User: Which surface does this minibinder cover on CbiX, the cobalamin biosynthesis protein from Eubacteriales?

Target sequence: MKAILIIAHGSKVKETDLIMESYMNALKQRHPEVKFEKCYLQLMAPLLLDAVEKLYNEGVREIKAFPFFLFNGNHIKEDIPAELDSLKERFTDLKIEFLENIGFDEKLVDVICERVGL

Starting binder: QEYSRALLTARLLAERAARRLRNHPDEMPPRQRRDLERLVREYGEILARAEAGDPGAEERAAVLHDALQEVLSQ

The two are predicted to dock like this:
Amino acid sequence: MKAILIIAHGSKVKETDLIMESYMNALKQRHPEVKFEKCYLQLMAPLLLDAVEKLYNEGVREIKAFPFFLFNGNHIKEDIPAELDSLKERFTDLKIEFLENIGFDEKLVDVICERVGL
Amino acid sequence: QEYSRALLTARLLAERAARRLRNHPDEMPPRQRRDLERLVREYGEILARAEAGDPGAEERAAVLHDALQEVLSQ
């Protein structure tokens, strides 16, 4: 069984989770046959371990992990890779592919243009 | 090595703290650095207690996780 794990930063601001749920609902509506899960690195549930454990207990053995970050900071470069490696040690038959973050994308330029009235 | 869930969650944050201390020591305020150093040492003590069969180690690990999360999020 395969799943897509969306990894976000997490914050003390509750609105963060409402926004993430909007993205998760949109993904599930577009691809109802795909198993999507979200998690946060900090401050909000579910945390990375919580989400990976839940997926594993549901029978998932292949995860594509997508970091929902615009920029490539210490979380992308160091923390997420190291923490995913630790989880593979606990779940030895689990395969995790760590995908590229958002970075630059022409679709984001379109969003900016729309928002500023261009 | 199979750890309890509480020990694993504390380990992930303790290792995150250790990486920042090792790789980016000048990118944090001195108070945050001192707090992370203390919490990483405390993780080592909790792990030793768990390996010795101390039944309180899991609750200590959960408390440590919350403290690490607080300091790391500053």
């Amino acid at each position: 069984m395969k799943a897509i794990l969306i990894i976000a930063h997490g914050s003390k601001v509750k609105e963060t989770d409402l926004i993430m749920e909007s993205y998760m609902n949109a993904l599930k509506q577009r691809h109802p046959e795909v198993k999507f899960e979200k998690c946060y690195l900090q401050l909000m549930a579910p945390l990375l371990l919580d989400a990976v454990e839940k997926l594993y207990n549901e029978g998932v053995r292949e995860i594509k992990a997508f970091p929902f970050f615009l920029f490539n900071g210490n979380h992308i470069k160091e923390d997420i890779p190291a923490e995913l490696d630790s989880l593979k040690e606990r779940f030895t038959d689990l395969k995790i592919e760590f995908l590229e973050n958002i970075g630059f994308d022409e679709k984001l330029v379109d969003v900016i243009c729309e928002r500023v009235g261009l | 090595q199979e750890y309890s869930r509480a020990l694993l969650t504390a380990r992930l944050l303790a290792e995150r703290a250790a990486r920042r201390l090792r790789n980016h020591p000048d990118e944090m305020p001195p108070r945050q650095r001192r707090d992370l150093e203390r919490l990483v040492r405390e993780y080592g003590e909790i792990l030793a207690r768990a390996e010795a069969g101390d039944p309180g180690a899991e609750e200590r690990a959960a408390v440590l996780h919350d403290a690490l999360q607080e300091v790391l999020s500053q």

Model: It covers a largely helical surface. The binder's first helix runs past the target's Leu49 and Arg90 and along an acidic stretch containing Glu78, Asp79 and Glu83. Its third helix meets the target loop bearing Gln42 and Leu43. All structures and outcomes here come from computational prediction, with no experimental measurement behind them.

User: The first step puts phenylalanine in place of the binder's Arg16. What happens?

Model: It is a large predicted loss. Arg16, in the first helix, forms salt bridges with the target's Asp79 and Glu83 and a hydrogen bond to the backbone of Leu41. Phenylalanine can make neither kind of bond, which may be why the complex is no longer modelled reliably.

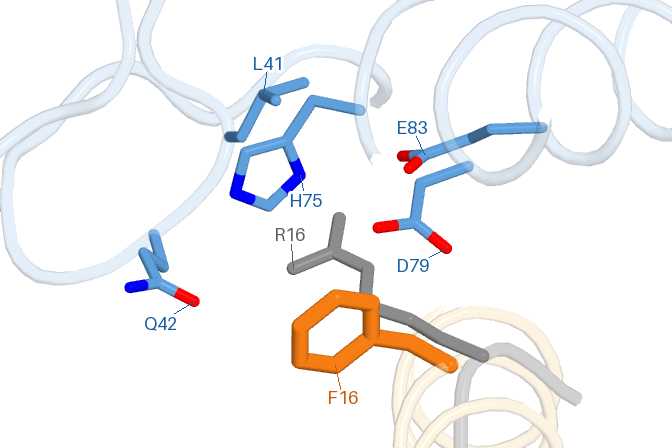
Phenylalanine in place of Arg16 near Leu41, Asp79 and Glu83, with the old side chain gray, the new one orange and target residues blue. Only one of the repeated predictions is pictured each time, with dashes for its possible hydrogen bonds; a bond that most other predictions lack is treated as absent in the text.

User: And isoleucine in place of Gln69, in the third helix?

Model: That is predicted to be harmless. Isoleucine still rests against the target's Gln42 and Leu43 but gives up glutamine's hydrogen bond to the Leu43 backbone, so that bond appears dispensable. The starting design remains the current lead.

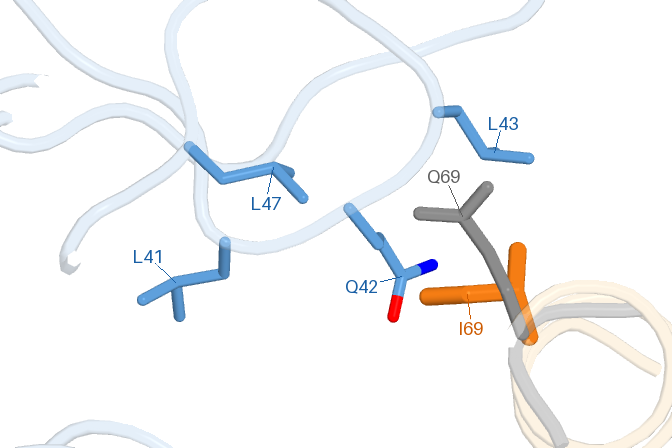
Isoleucine in place of Gln69, beside the target's Gln42 and Leu43.

User: What about phenylalanine in place of Tyr3, with leucine in place of Arg19?

Model: The pair underperforms in silico and yields no dependable model of the complex. Tyr3, in the opening loop, bonds to the target's Arg90 through backbone, which phenylalanine could also do. Arg19, in the first helix, pairs with Asp79 and Glu83, which leucine cannot. That makes Arg19 the likelier cause, though this step cannot separate them.

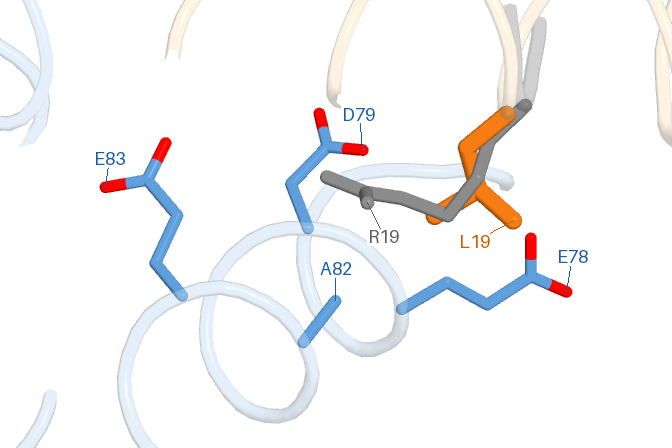
Leucine in place of Arg19, near the target's Asp79, Ala82 and Glu83.

User: How does the binder fare with glycine in place of its Arg49 and threonine in place of Ser73?

Model: This is expected to help, and it becomes the current lead. In the third helix, threonine keeps serine's contact with the target's Leu43 and also reaches Gln42, plausibly thanks to its extra methyl group. Binder position 49, in the second helix, stays clear of the target, while the binder's Thr9 loosens from the target's Leu49. Neither change can be credited alone.

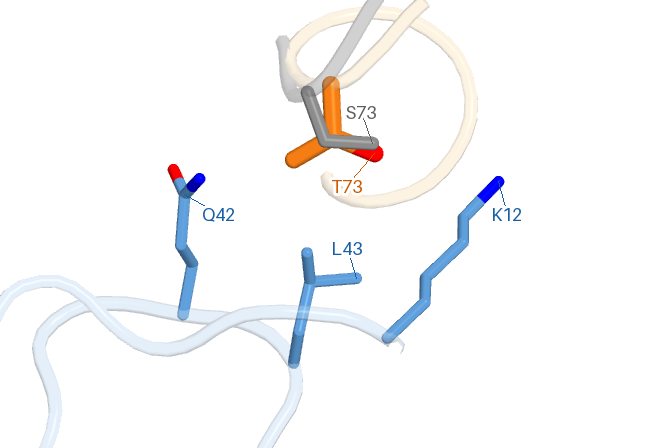
Threonine in place of Ser73, beside the target's Gln42 and Leu43.

User: Next comes serine in place of Glu2 and glutamate in place of Leu8.

Model: Together they are predicted to be harmful. Position 2 has no lasting contact either way. Leu8, in the first helix, nestles against the target's Leu49 and Arg90, which glutamate only grazes, suggesting this spot prefers a nonpolar group. The binder's Tyr3 also loses its bond to Arg90, and its Arg11 trades a salt bridge with Glu89 for a hydrogen bond to Ser86.

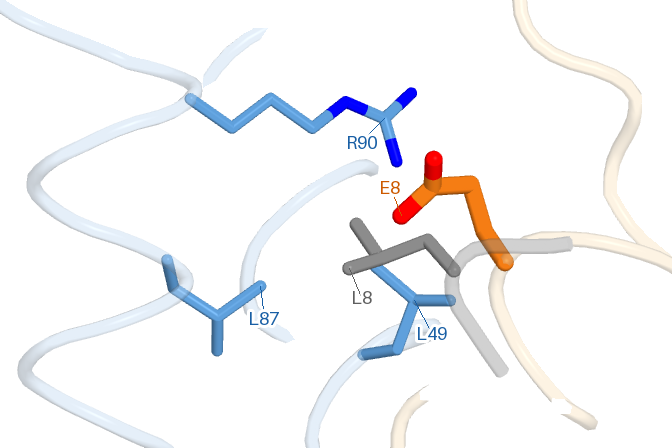
Glutamate in place of Leu8, near the target's Leu49, Leu87 and Arg90.

User: What follows from lysine in place of Arg16 and tyrosine in place of Asn23?

Model: They are expected to hurt badly, and the binder's placement becomes uncertain. Asn23, in the first helix, only brushes the target's Glu78, whereas Arg16 links Leu41, Asp79 and Glu83. Lysine keeps the charge but may be unable to span them as arginine's broad guanidinium group does. The bulky tyrosine could also contribute.

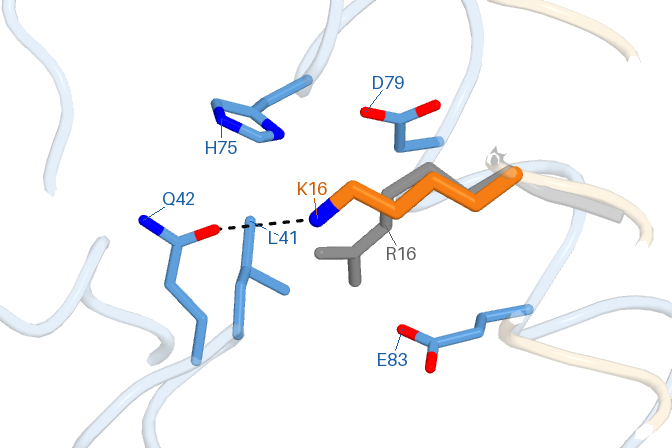
Lysine in place of Arg16, near the target's Leu41, Asp79 and Glu83.

User: And phenylalanine in place of Leu12, with glutamine in place of Arg16?

Model: That design underperforms severely in silico, with no trustworthy arrangement of the two chains. Leu12 lies against the target's Glu83, where a ring might crowd the interface. Glutamine is shorter than arginine and cannot form its salt bridge to that same glutamate. Either change could be responsible.

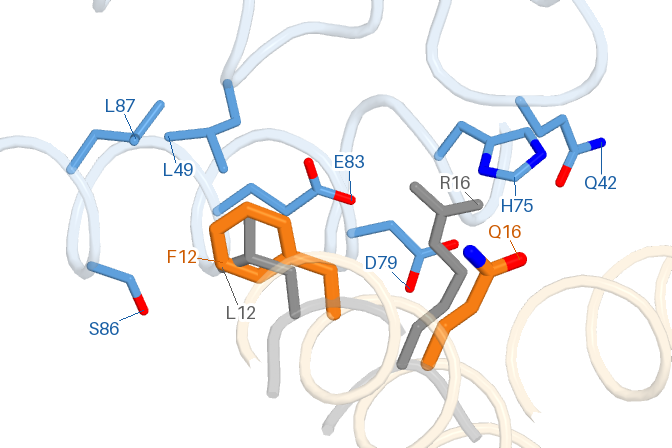
Phenylalanine in place of Leu12 and glutamine in place of Arg16, near the target's Asp79, Glu83 and Ser86.

User: What does aspartate in place of Glu2 do?

Model: It is predicted to be neutral, and the current lead stands. Neither acidic side chain engages the target consistently from this loop position.

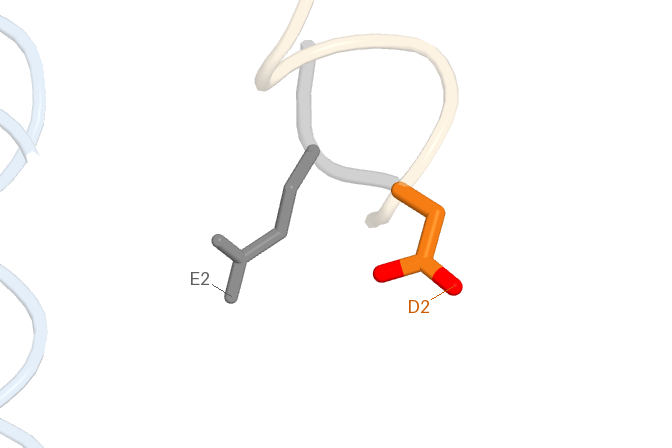
Aspartate in place of Glu2, with the old binder laid onto the new pose and no target residue close enough to draw.

User: How about tyrosine in place of Arg11?

Model: The change is predicted to be harmless, but is not kept. This first-helix position gives up its salt bridge with the target's Glu89 for a glancing contact with Ser86, and the binder's Arg19 stops leaning on Asp79. The Glu89 bridge seems to add little.

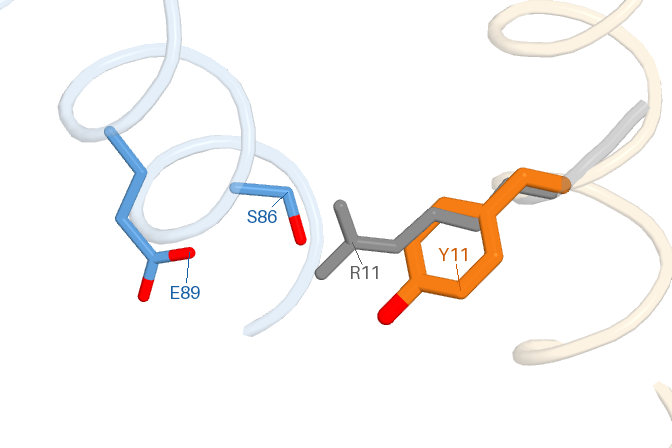
Tyrosine in place of Arg11, near the target's Ser86 and Glu89.

User: And leucine in place of Arg19, by itself?

Model: The result is a large predicted loss, with no credible docked structure. Arg19 rests against the target's Asp79 and Ala82 and forms salt bridges with Asp79 and Glu83. Leucine leaves those acids without this charged partner. Here the change is isolated, which supports the earlier suspicion about Arg19.

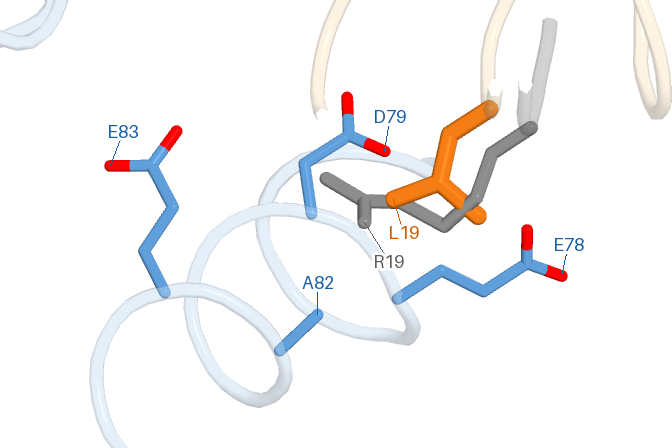
Leucine in place of Arg19, facing the target's Asp79, Ala82 and Glu83.

User: Suppose we have serine in place of Thr9 and isoleucine in place of Gln69.

Model: There is no clear predicted gain or loss, so neither is carried forward. Both residues at position 9 merely skim the target's Leu49. Isoleucine exchanges glutamine's contact and hydrogen bond with Leu43 for contact with Gln42, again suggesting that the bond is optional.

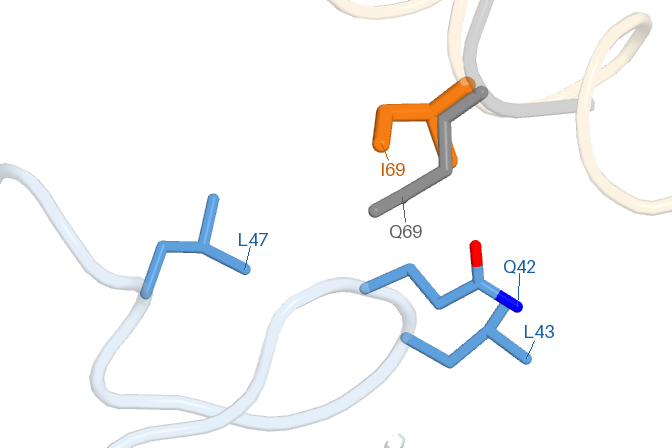
Isoleucine in place of Gln69, near the target's Gln42, Leu43 and Leu47.

User: What about arginine in place of Glu2 and leucine in place of Gln69?

Model: This combination is expected to hurt. Arginine finds no stable partner, leucine shifts from the target's Leu43 to Gln42 just as isoleucine does, and the binder's Thr9 regains contact with Leu49. These contacts do not explain the loss.

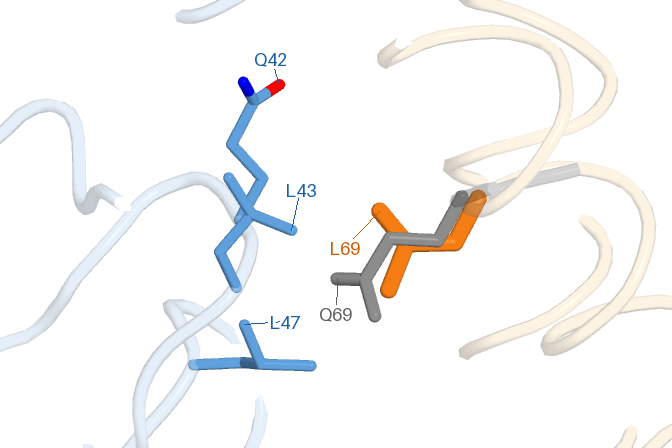
Leucine in place of Gln69, near the target's Gln42, Leu43 and Leu47.

User: And phenylalanine in place of Leu8?

Model: It outperforms the current lead in silico and replaces it. The ring keeps leucine's contacts with the target's Leu49 and Arg90 and extends to Ser86 and Leu87. It probably fills this largely nonpolar patch more fully, which also fits the poor showing of the design with glutamate here.

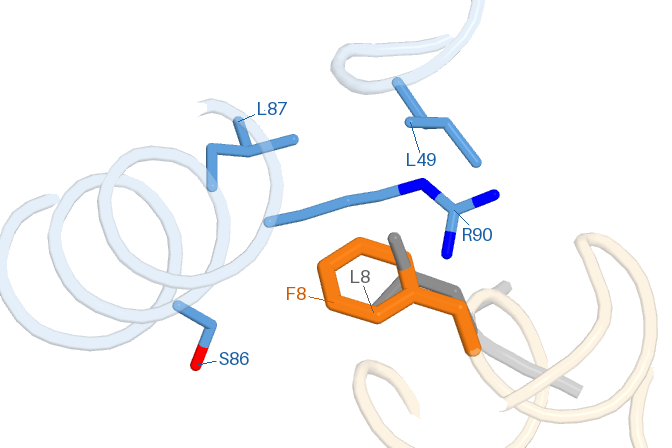
Phenylalanine in place of Leu8, among the target's Leu49, Ser86, Leu87 and Arg90.

User: What comes of proline in place of Ala6 and methionine in place of Gln69?

Model: The pair is predicted to be helpful, and both are kept. In the current lead, Gln69 only grazes the target's loop, while methionine settles against Gln42 and Leu47. Its flexible, unbranched chain may fit there better than isoleucine or leucine. Position 6, early in the first helix, makes no regular target contact, but proline might influence the helix's shape, so the credit is unresolved.

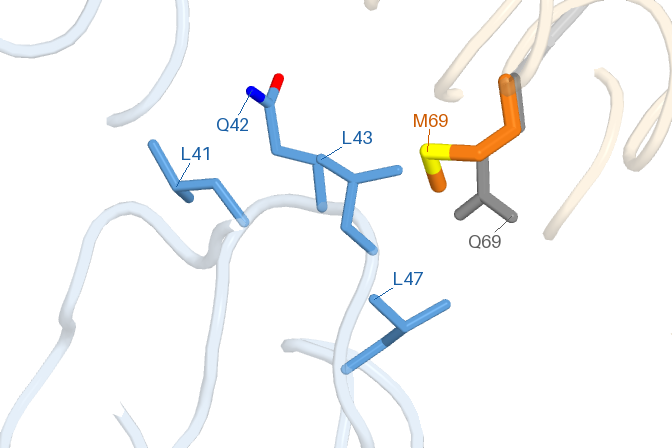
Methionine in place of Gln69, beside the target's Gln42, Leu43 and Leu47.

User: Now take alanine in place of Thr9 and glutamine in place of Glu27.

Model: That brings a predicted gain and gives the new current lead. Alanine has less contact with the target's Leu49 than threonine does. Glutamine, in the loop after the first helix, forms a hydrogen bond to Asn74, which glutamate hardly reaches. The bond, or less negative charge near an acidic surface, could explain the gain, but neither change is tested alone.

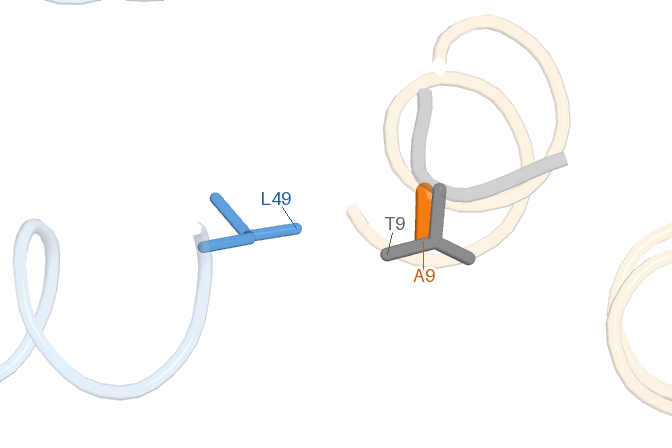
Alanine in place of Thr9, near the target's Leu49.

User: How about proline in place of Tyr3 and glutamate in place of Ala67?

Model: They are predicted to be harmless, and the current lead is unchanged. Proline preserves the backbone hydrogen bond to the target's Arg90, so the tyrosine ring seems unnecessary. Position 67, in the third helix, stays out of the interface.

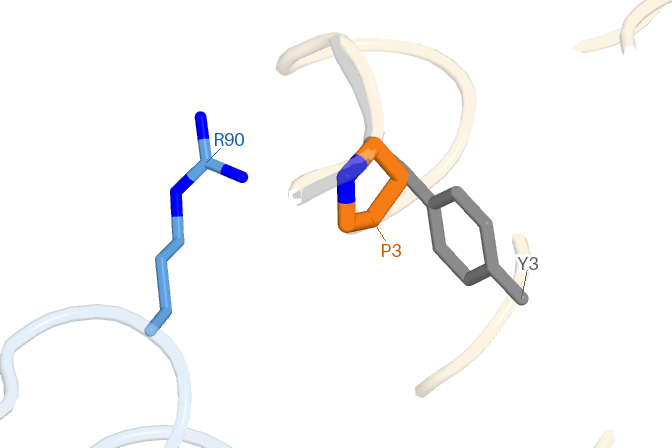
Proline in place of Tyr3, near the target's Arg90.

User: And aspartate in place of Ser4, with histidine in place of Leu12?

Model: These are expected to hurt greatly. Histidine keeps leucine's contact with the target's Glu83, reaches Leu87 and forms a hydrogen bond to Ser86, while aspartate loses serine's faint contact with Arg90. The binder's Tyr3 now leans on Arg90 without its backbone bond, and Arg19 leaves Ala82. A polar ring may be displacing the helix, though aspartate could share the blame. Added contacts need not mean stronger predicted binding.

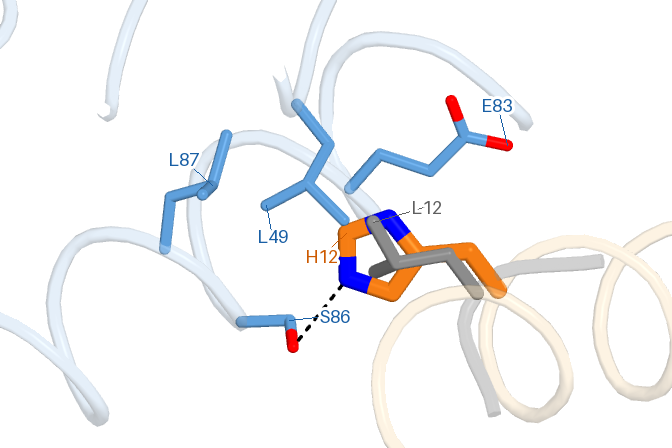
Histidine in place of Leu12, near the target's Glu83, Ser86 and Leu87.

User: What happens with leucine in place of Arg5 and glycine in place of Ala9?

Model: The design underperforms in silico. Leucine keeps Arg5's contact with the target's Leu49 and Glu53 but loses the salt bridges to Asp50 and Glu53. Glycine, like alanine, scarcely meets Leu49, and may weaken the first helix. Both effects could contribute.

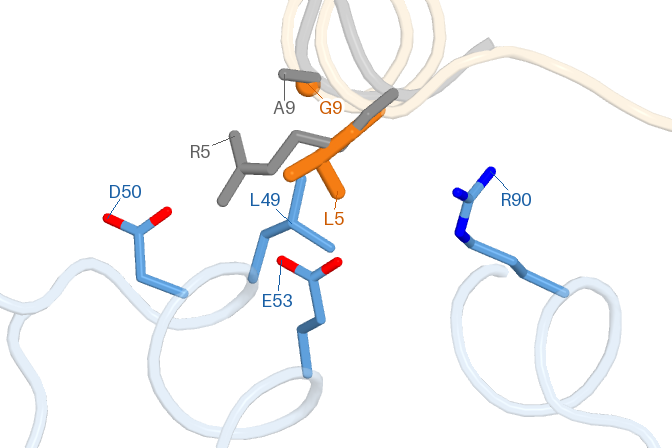
Leucine in place of Arg5 and glycine in place of Ala9, near the target's Leu49, Asp50 and Glu53.

User: Which design comes out best overall?

Model: The current lead, which far outperforms the start in silico and has a confidently modelled interface. It carries forward Pro6, Phe8, Ala9, Gln27, Gly49, Met69 and Thr73.

Final binder: QEYSRPLFAARLLAERAARRLRNHPDQMPPRQRRDLERLVREYGEILAGAEAGDPGAEERAAVLHDALMEVLTQ

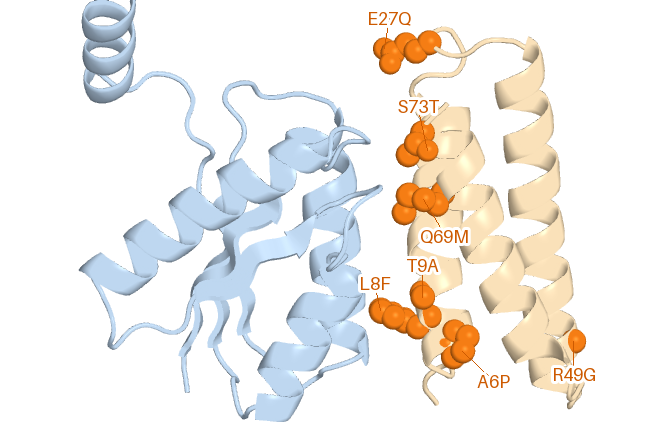
The whole final complex, with the target pale blue, the binder pale orange and side chains that differ from the start as orange spheres.

User: So what does this target want from a binder?

Model: The predictions favor arginine at binder positions 16 and 19, facing the target's Asp79 and Glu83, and phenylalanine at position 8, against Leu49, Ser86, Leu87 and Arg90. Each has support from a single change.

Evidence from paired changes is less certain. It favors keeping Arg5 beside the target's Asp50 and Glu53 and Leu12 against Glu83, with Gln27 bonding to Asn74 and with Met69 and Thr73 on the Gln42 loop. The binder's Asn23 and His24 also bond to Glu78, though their contribution is never isolated. Binder positions 3 and 11 appear more tolerant.

The predictions argue most strongly against replacing Arg16 or Arg19 and, more tentatively, against an acid at position 8 or a ring at position 12.